# Side-chain replacements in a minibinder against an Asgard riboflavin kinase

The starting design was an 88-residue helical minibinder, modelled with its first and third helices against a largely helical face of riboflavin kinase from the Asgard group. Every structure and binding outcome here came from computation, not experiment.

Target sequence: MELHEVMLLFKSNQEKDLIFGSSLKFNSKQLAVILKLGLYGAIHHPIDITSRELGQHLGVSQQTAARYLVDLEKNHLIERTRTSRGQSVKITKIGRELLENLGIMITKALFSDQHSVIIQGKIESGLGEGAWYISQEEYLRQFNEIFGFKPYPGTLNIRMLTVDDLKKVAQVRQSEPYIIHGFTKKDRKFGDVLSYRVNFQDGTIGALIIPSRTHHEKDIIELVAPVNLRKQLADDGEPPLRDGTTIKFEVLLHK

Starting binder: MTRRERARAMFNGLGEIAALALFLLEDVDMSVEEFEQALEDQAQQFLDAHGAELTDAEIARYRELAQRGIDFFVEMRRAVMRAYAANN

Predicted starting complex, target first:
Amino acid sequence: MELHEVMLLFKSNQEKDLIFGSSLKFNSKQLAVILKLGLYGAIHHPIDITSRELGQHLGVSQQTAARYLVDLEKNHLIERTRTSRGQSVKITKIGRELLENLGIMITKALFSDQHSVIIQGKIESGLGEGAWYISQEEYLRQFNEIFGFKPYPGTLNIRMLTVDDLKKVAQVRQSEPYIIHGFTKKDRKFGDVLSYRVNFQDGTIGALIIPSRTHHEKDIIELVAPVNLRKQLADDGEPPLRDGTTIKFEVLLHK
Amino acid sequence: MTRRERARAMFNGLGEIAALALFLLEDVDMSVEEFEQALEDQAQQFLDAHGAELTDAEIARYRELAQRGIDFFVEMRRAVMRAYAANN
């Protein structure tokens, strides 16, 4: 039913507008070609590619590949500049938005047997206790077994901006967690840590954690990842993300 | 390779499966089995090219996501084939 409904969206301009946010006319081959150009880096900067090279990548003639590029240009999805050795191709803002919407649709399909929520909040500095706490070897071992990564020593604190984001956090807390089991090490007990898988917009995989003895307010959550998230989520060449920066992330829910 | 570079490679590899699926989606002469096999071959091509650079956990995660994507596009292909049959 949902898949049948999705197929109809490629043929209805009204339904395409609901998903992709504009009155674009395109077919599945045009989507495939612009996606390939995006994979080659044409979102970020112009790329040099001849119609012959594109045809080889797609398994079609040079003439067919050239027609695809003309069609994408007519739809304002790419810009082209002729060069002495071929052409330079860049994806437009409209083309980038199309790919972003396609990416959202594919992500929902990949997790169709999982419920997820997209949460937004502002980065806030914590008390520094997360680095020591999450770095315990027994926690790292369990994170690696469950999530396939050992957390970078440190947690990223995120303050929820809206009542809707607070409701989404409440929904997360009601969902079945992965349990990182507590342990005792000589003089100290370490509690259970409830956790949920998180996807960041740059493709980084991490986790939302809820330690059994958190001191944070209800509108703050903690994130961990195998990398320093402030550095990782910054644009190339930019400094690490500062407090007050808004980030958006997806929390995966069981069931 | 860094963790970031490996993650980017994995998502690009999943993107290649999606691009191939979309490219083939409306080719009515291809059977559903041929369509599925082409996507599975694309997934294996990624692992052949990049698998040595990935951890075992990353490979397992890629296989899981690739299979979910393939299953989604196979069901989309079946819907296209049903719609084509209904119009002929």

On binder helix 1, Ala19, Leu22 and Phe23 covered a mostly nonpolar patch around target Leu31, Ala32 and Leu35. Salt bridges flanked it, joining binder Glu16 to target Lys36 and binder Asp27 to target Lys29. On helix 3, Leu65, Arg68 and Phe72 met target Phe111, Leu110 and Ala109, respectively.

Each mutant was built on the current lead, the best binder up to that point, and compared with it.

## Valine in place of Ala19

Ala19 rested against target Leu35 and Lys36. The prediction for this mutant was essentially no change from the starting design, which remained the lead. Valine kept both contacts and reached target Ala32, while binder Phe23 lost target Leu58. The site apparently had room for a small branched side chain.

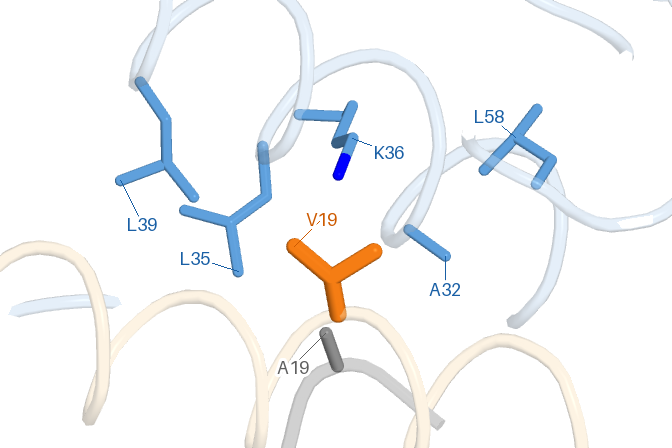
Valine (orange) in place of Ala19 (gray), with target Ala32, Leu35 and Lys36 (blue). Dashes in these pictures mark polar contacts in a single prediction; the text counts only contacts that most of the models share.

## Leucine in place of Gly15, valine of Ala19, phenylalanine of Leu22, glutamate of Ala83

Gly15 only grazed target Leu35 and Leu39, Ala19 met target Leu35 and Lys36, and Leu22 lay against target Leu31 and Ala32. Ala83, on helix 3, had no steady partner. The combination was predicted to be favorable for binding, and all four replacements were carried forward.

In a shifted pose, Leu15 spanned target Leu39 and Ile106, Val19 added target Ala32, and Phe22 added target Leu35, Leu102 and Met105. Glu83 stayed free. Burying more nonpolar surface probably helped, though no replacement could be credited alone.

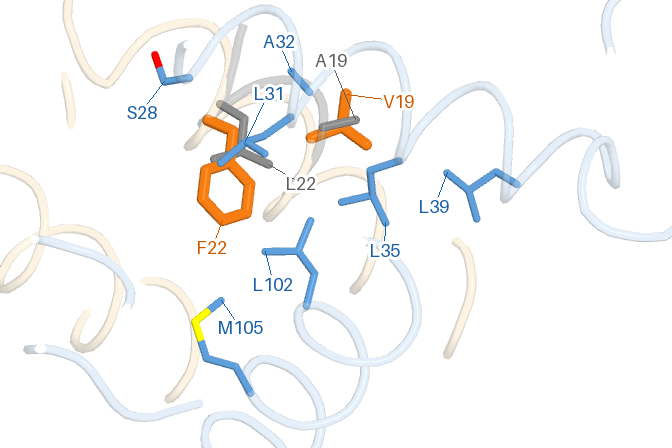
Phenylalanine in place of Leu22 and valine in place of Ala19, near target Ala32, Leu35, Leu102 and Met105.

## Leucine in place of Phe22

Phe22 touched target Leu31, Ala32, Leu35, Leu102 and Met105. Restoring leucine left predicted affinity about unchanged, and the lead kept phenylalanine. Leucine retained target Leu31 and Ala32, along with the backbone hydrogen bond to target Ser28. The ring's extra reach thus seemed dispensable, pointing indirectly to Leu15 as a source of the earlier gain.

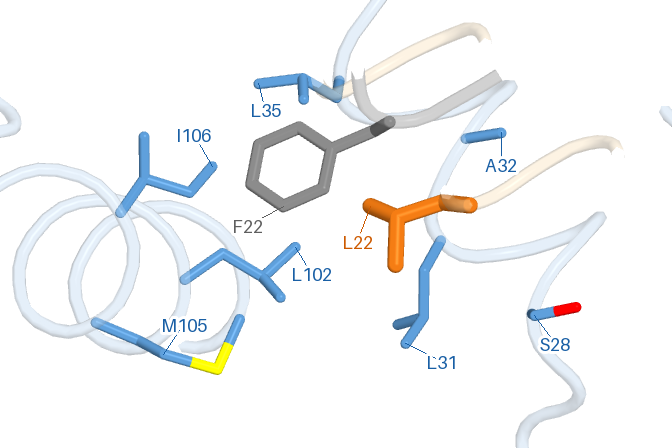
Leucine in place of Phe22, with target Leu31, Ala32, Leu102 and Met105.

## Aspartate in place of Val19, glutamine of Leu25 and Asp27, leucine of Glu75

Val19 sat among target Ala32, Leu35 and Lys36, and Leu25 touched target Ser28. Asp27 and Glu75 had no steady partners in this lead. Modelled binding showed a large loss relative to the current lead. No reliable complex emerged. Burying a carboxylate at position 19 was one plausible cause.

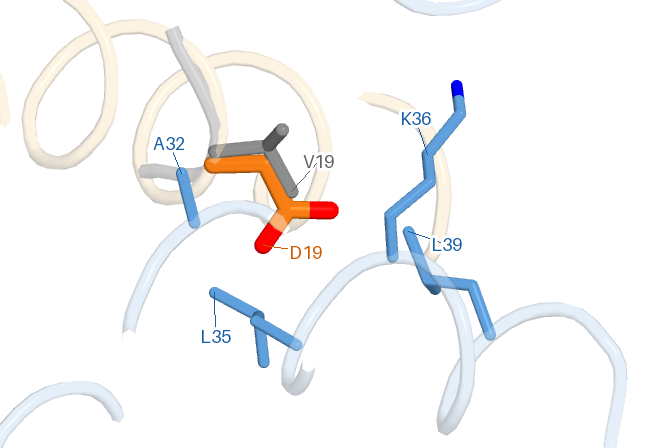
Aspartate in place of Val19, overlaid on the lead's pose near target Ala32, Leu35 and Lys36.

## Phenylalanine in place of Leu14, threonine of Phe22, methionine of Glu26, valine of Arg68

Leu14 contacted target Leu110, which Arg68 now only brushed. Phe22 covered the nonpolar patch, and Glu26, in the loop after helix 1, hydrogen-bonded to target Ser28. This mutant was expected to bind far less avidly than the current lead. Its placement was uncertain. Threonine offered less nonpolar surface and methionine lacked glutamate's hydrogen-bonding oxygens, so either may have contributed.

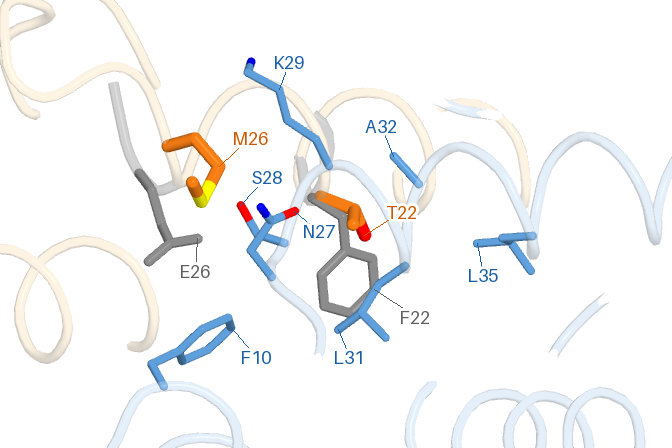
Threonine in place of Phe22 and methionine in place of Glu26, overlaid on the lead's pose near target Ser28 and Leu31.

## Lysine in place of Leu65

Leu65, on helix 3, leaned on target Phe111. The prediction was a regression from the current lead. Lysine merely skimmed target Leu110, Phe111 and Ser112, suggesting that a flexible, charged chain covered the aromatic ring less well than leucine.

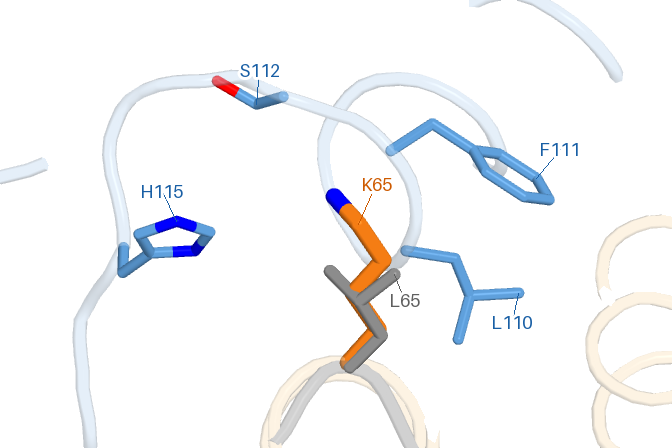
Lysine in place of Leu65 near target Leu110 and Phe111, with the lead overlaid on the new pose.

## Phenylalanine in place of Leu14, glutamate of Phe22, proline of Asp71, leucine of Val80

Leu14 met target Leu110, and Phe22 the patch around target Leu31 and Leu35. Asp71 and Val80 made no lasting contact. The set was computed to be strongly unfavorable for binding, and gave no dependable pose. Glutamate may have been costly to bury among leucines, and proline may have disrupted helix 3.

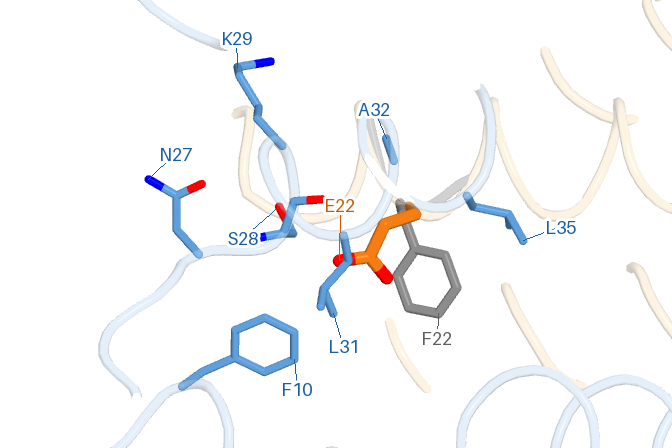
Glutamate in place of Phe22, overlaid on the lead's pose near target Leu31, Ala32 and Leu35.

## Leucine in place of Val19

Val19 fitted against target Ala32, Leu35 and Lys36. This replacement sharply lowered predicted affinity. Leucine touched the same residues, but the pose shifted and binder Met76 lost target Met105. Since alanine and valine had performed alike, the likely explanation was a size limit where the helices approached closely.

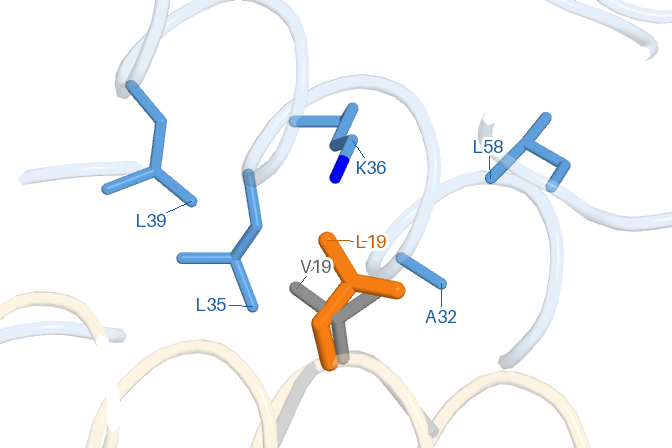
Leucine in place of Val19 near target Ala32, Leu35 and Lys36, with the lead overlaid on the new pose.

## Tyrosine in place of Val19, glutamate of Leu65, leucine of Arg68, valine of Ala79

Val19 adjoined target Leu35, Leu65 met target Phe111, Arg68 grazed target Leu110, and Ala79 was unengaged. The computed result for binding was a large loss relative to the current lead. Tyr19 exchanged target Leu35 for Leu58, while Glu65 set a charged side chain against target Phe111. Excess bulk at 19 and polarity at 65 were both plausible causes.

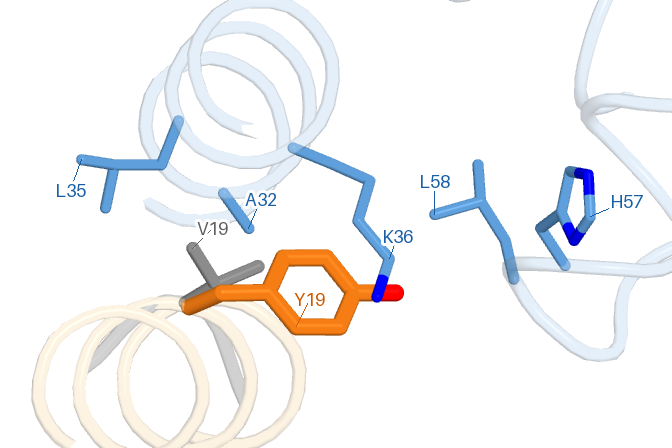
Tyrosine in place of Val19 near target Ala32, Lys36 and Leu58, with the lead overlaid on the new pose.

## Methionine in place of Val19 and Glu75, phenylalanine of Arg68, leucine of Phe72

Val19 faced target Ala32, Leu35 and Lys36, and Phe72 lay on target Met105 and Ala109. Arg68 made only glancing contact, and Glu75 none that lasted. The mutant was predicted to bind much less avidly than the current lead. It could not be placed reliably. Methionine's length fitted the suspected size limit at 19, although its effect was not isolated.

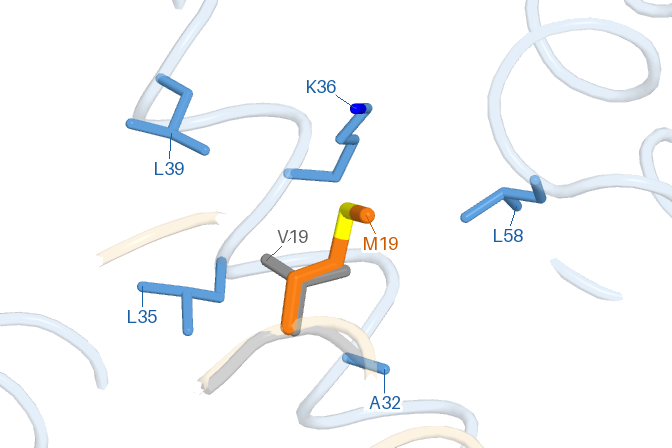
Methionine in place of Val19, overlaid on the lead's pose near target Ala32, Leu35 and Lys36.

## Threonine in place of Leu25

Leu25, at the end of helix 1, touched target Ser28. The prediction was a large regression from the current lead, with no trustworthy pose. That modest contact did not explain so large an effect. Threonine, polar and branched near the backbone, may have unsettled the helix end beside binder Glu26.

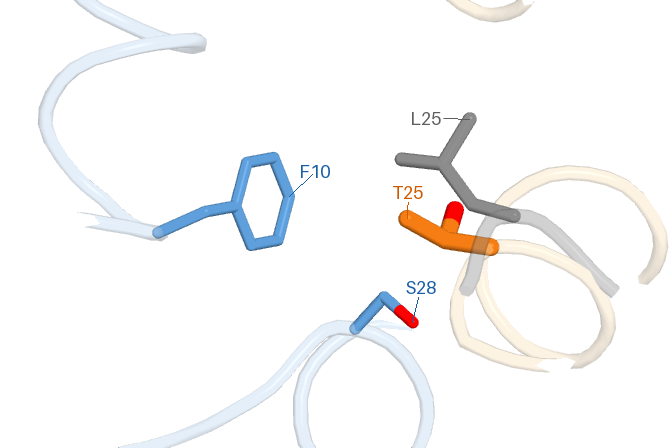
Threonine in place of Leu25, overlaid on the lead's pose near target Phe10 and Ser28.

## Tyrosine in place of Glu16 and Phe22, phenylalanine of Val19, isoleucine of Leu65

Glu16 paired with target Lys36, Val19 and Phe22 shared target Ala32 and Leu35, and Leu65 met target Phe111. These replacements were predicted to be highly unfavorable for binding. The complex was too uncertain to assign contacts. Losing the salt bridge and crowding position 19 with a ring could each have contributed.

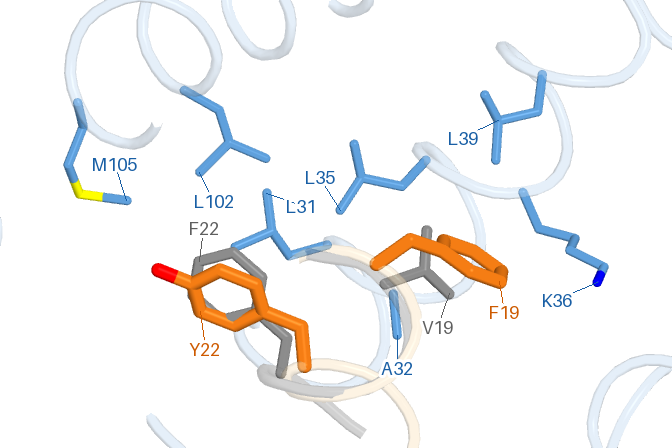
Tyrosine in place of Phe22 and phenylalanine in place of Val19, near target Ala32, Leu35 and Lys36.

## Tryptophan in place of Phe11, leucine of Phe72, asparagine of Glu75, glutamine of Met76

Phe11 contacted target Phe111, Phe72 and Met76 shared target Met105, and Glu75 was free. The set kept modelled affinity about the same and was not carried forward. In a shifted pose, Trp11 lay on target Ile106 and Thr107, Leu72 only brushed target Ala109, and Asn75 and Gln76 had no steady partners. Either the lost helix 3 contacts mattered little or new ones compensated.

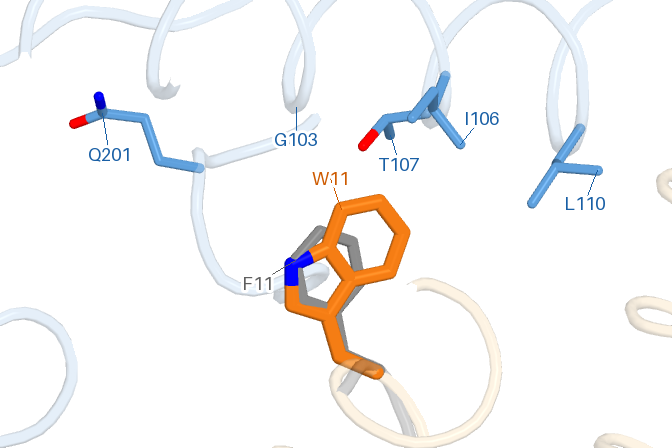
Tryptophan in place of Phe11 near target Ile106 and Thr107, with the lead overlaid on the new pose.

## Arginine in place of Glu16, leucine of Ala18, glutamine of Glu26, valine of Leu65

Glu16, Ala18, Glu26 and Leu65 engaged target Lys36, Ile106, Ser28 and Phe111, respectively. Predicted binding showed a heavy loss relative to the current lead, and no convincing pose was found. Arginine would have brought like charge toward target Lys36, and leucine may have been too large at 18, but neither was tested alone.

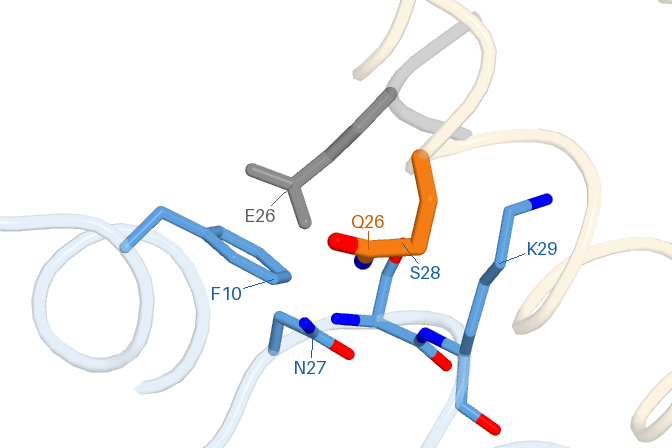
Glutamine in place of Glu26, overlaid on the lead's pose near target Asn27, Ser28 and Lys29.

## Arginine in place of Leu65, methionine of Glu75, valine of Ala79, tyrosine of Glu83

Of these helix 3 residues, only Leu65 had a steady partner, target Phe111. The mutant was expected to bind less avidly than the current lead. Yet Arg65 kept that partner and formed a salt bridge with target Asp113, Met75 reached target Leu3, Val79 met target Phe10, and Tyr83 hydrogen-bonded to the target backbone at Phe10 and Lys11. The added contacts did not explain the decline, though the pose also shifted.

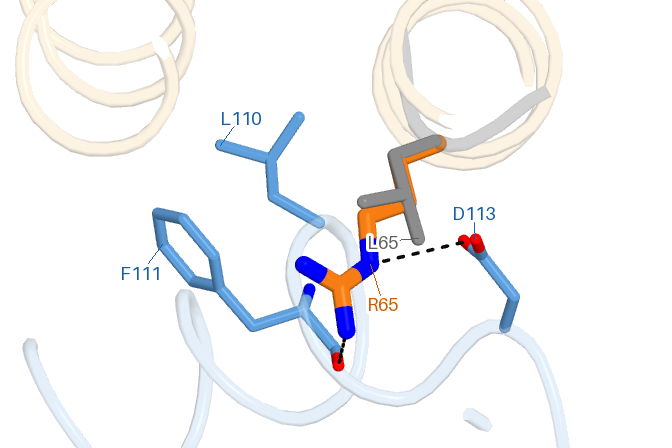
Arginine in place of Leu65 near target Phe111 and Asp113, with the lead overlaid on the new pose.

## Leucine in place of Phe23

Phe23, on helix 1, lay against target Lys29, Ala32, Val60 and Tyr68. The prediction was an improvement on the current lead, and the replacement was kept. Leucine retained target Ala32 and Tyr68 and the backbone hydrogen bond to target Lys29, but gave up the other packing. The contacts did not account for the gain; a smaller side chain perhaps fitted with less strain.

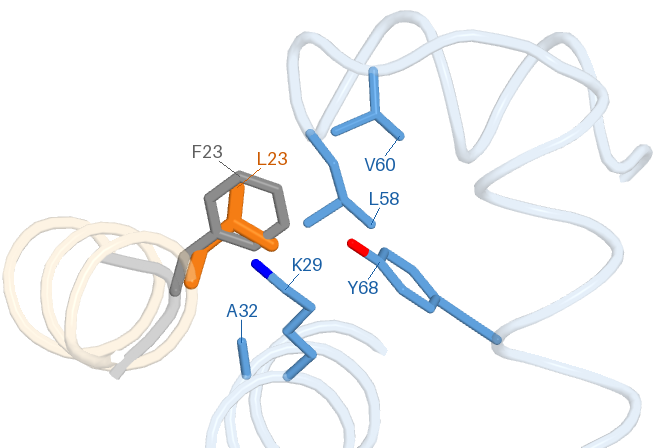
Leucine in place of Phe23, with target Lys29, Ala32, Val60 and Tyr68.

## The resulting design and the target's preferences

The best design carried leucine in place of Gly15 and Phe23, valine in place of Ala19, phenylalanine in place of Leu22 and glutamate in place of Ala83. Its interface was modelled with confidence, and it was predicted to bind far better than the start.

Final binder: MTRRERARAMFNGLLEIAVLAFLLLEDVDMSVEEFEQALEDQAQQFLDAHGAELTDAEIARYRELAQRGIDFFVEMRRAVMREYAANN

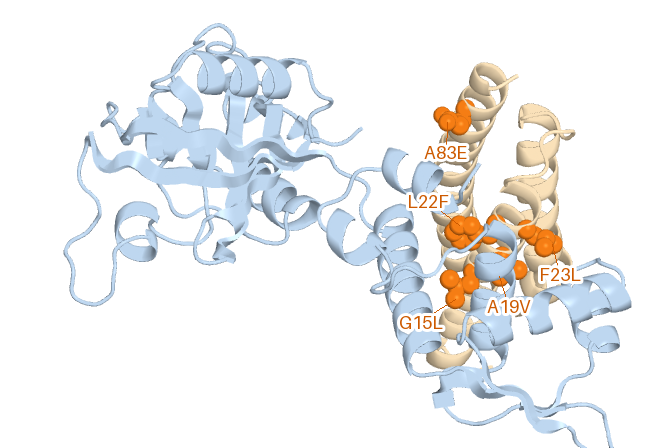
The final complex, with the target pale blue, the binder pale orange and side chains differing from the start as orange spheres.

The predictions favored a nonpolar face on binder helix 1 with carefully sized side chains: alanine or valine at 19, leucine or phenylalanine at 22, and leucine at 23 and 25. Leucine at 15, between target Leu39 and Ile106, probably helped too. Around this core, the best designs kept Glu16 beside target Lys36 and Glu26 beside target Ser28, though neither was tested alone. On helix 3, leucine at 65 was preferred to lysine against target Phe111.

The predictions disfavored leucine at 19 and threonine at 25. Combined replacements also argued, less directly, against other large residues at 19 and acidic ones at 19 or 22. Overall, a close fit appeared to matter more than additional contacts.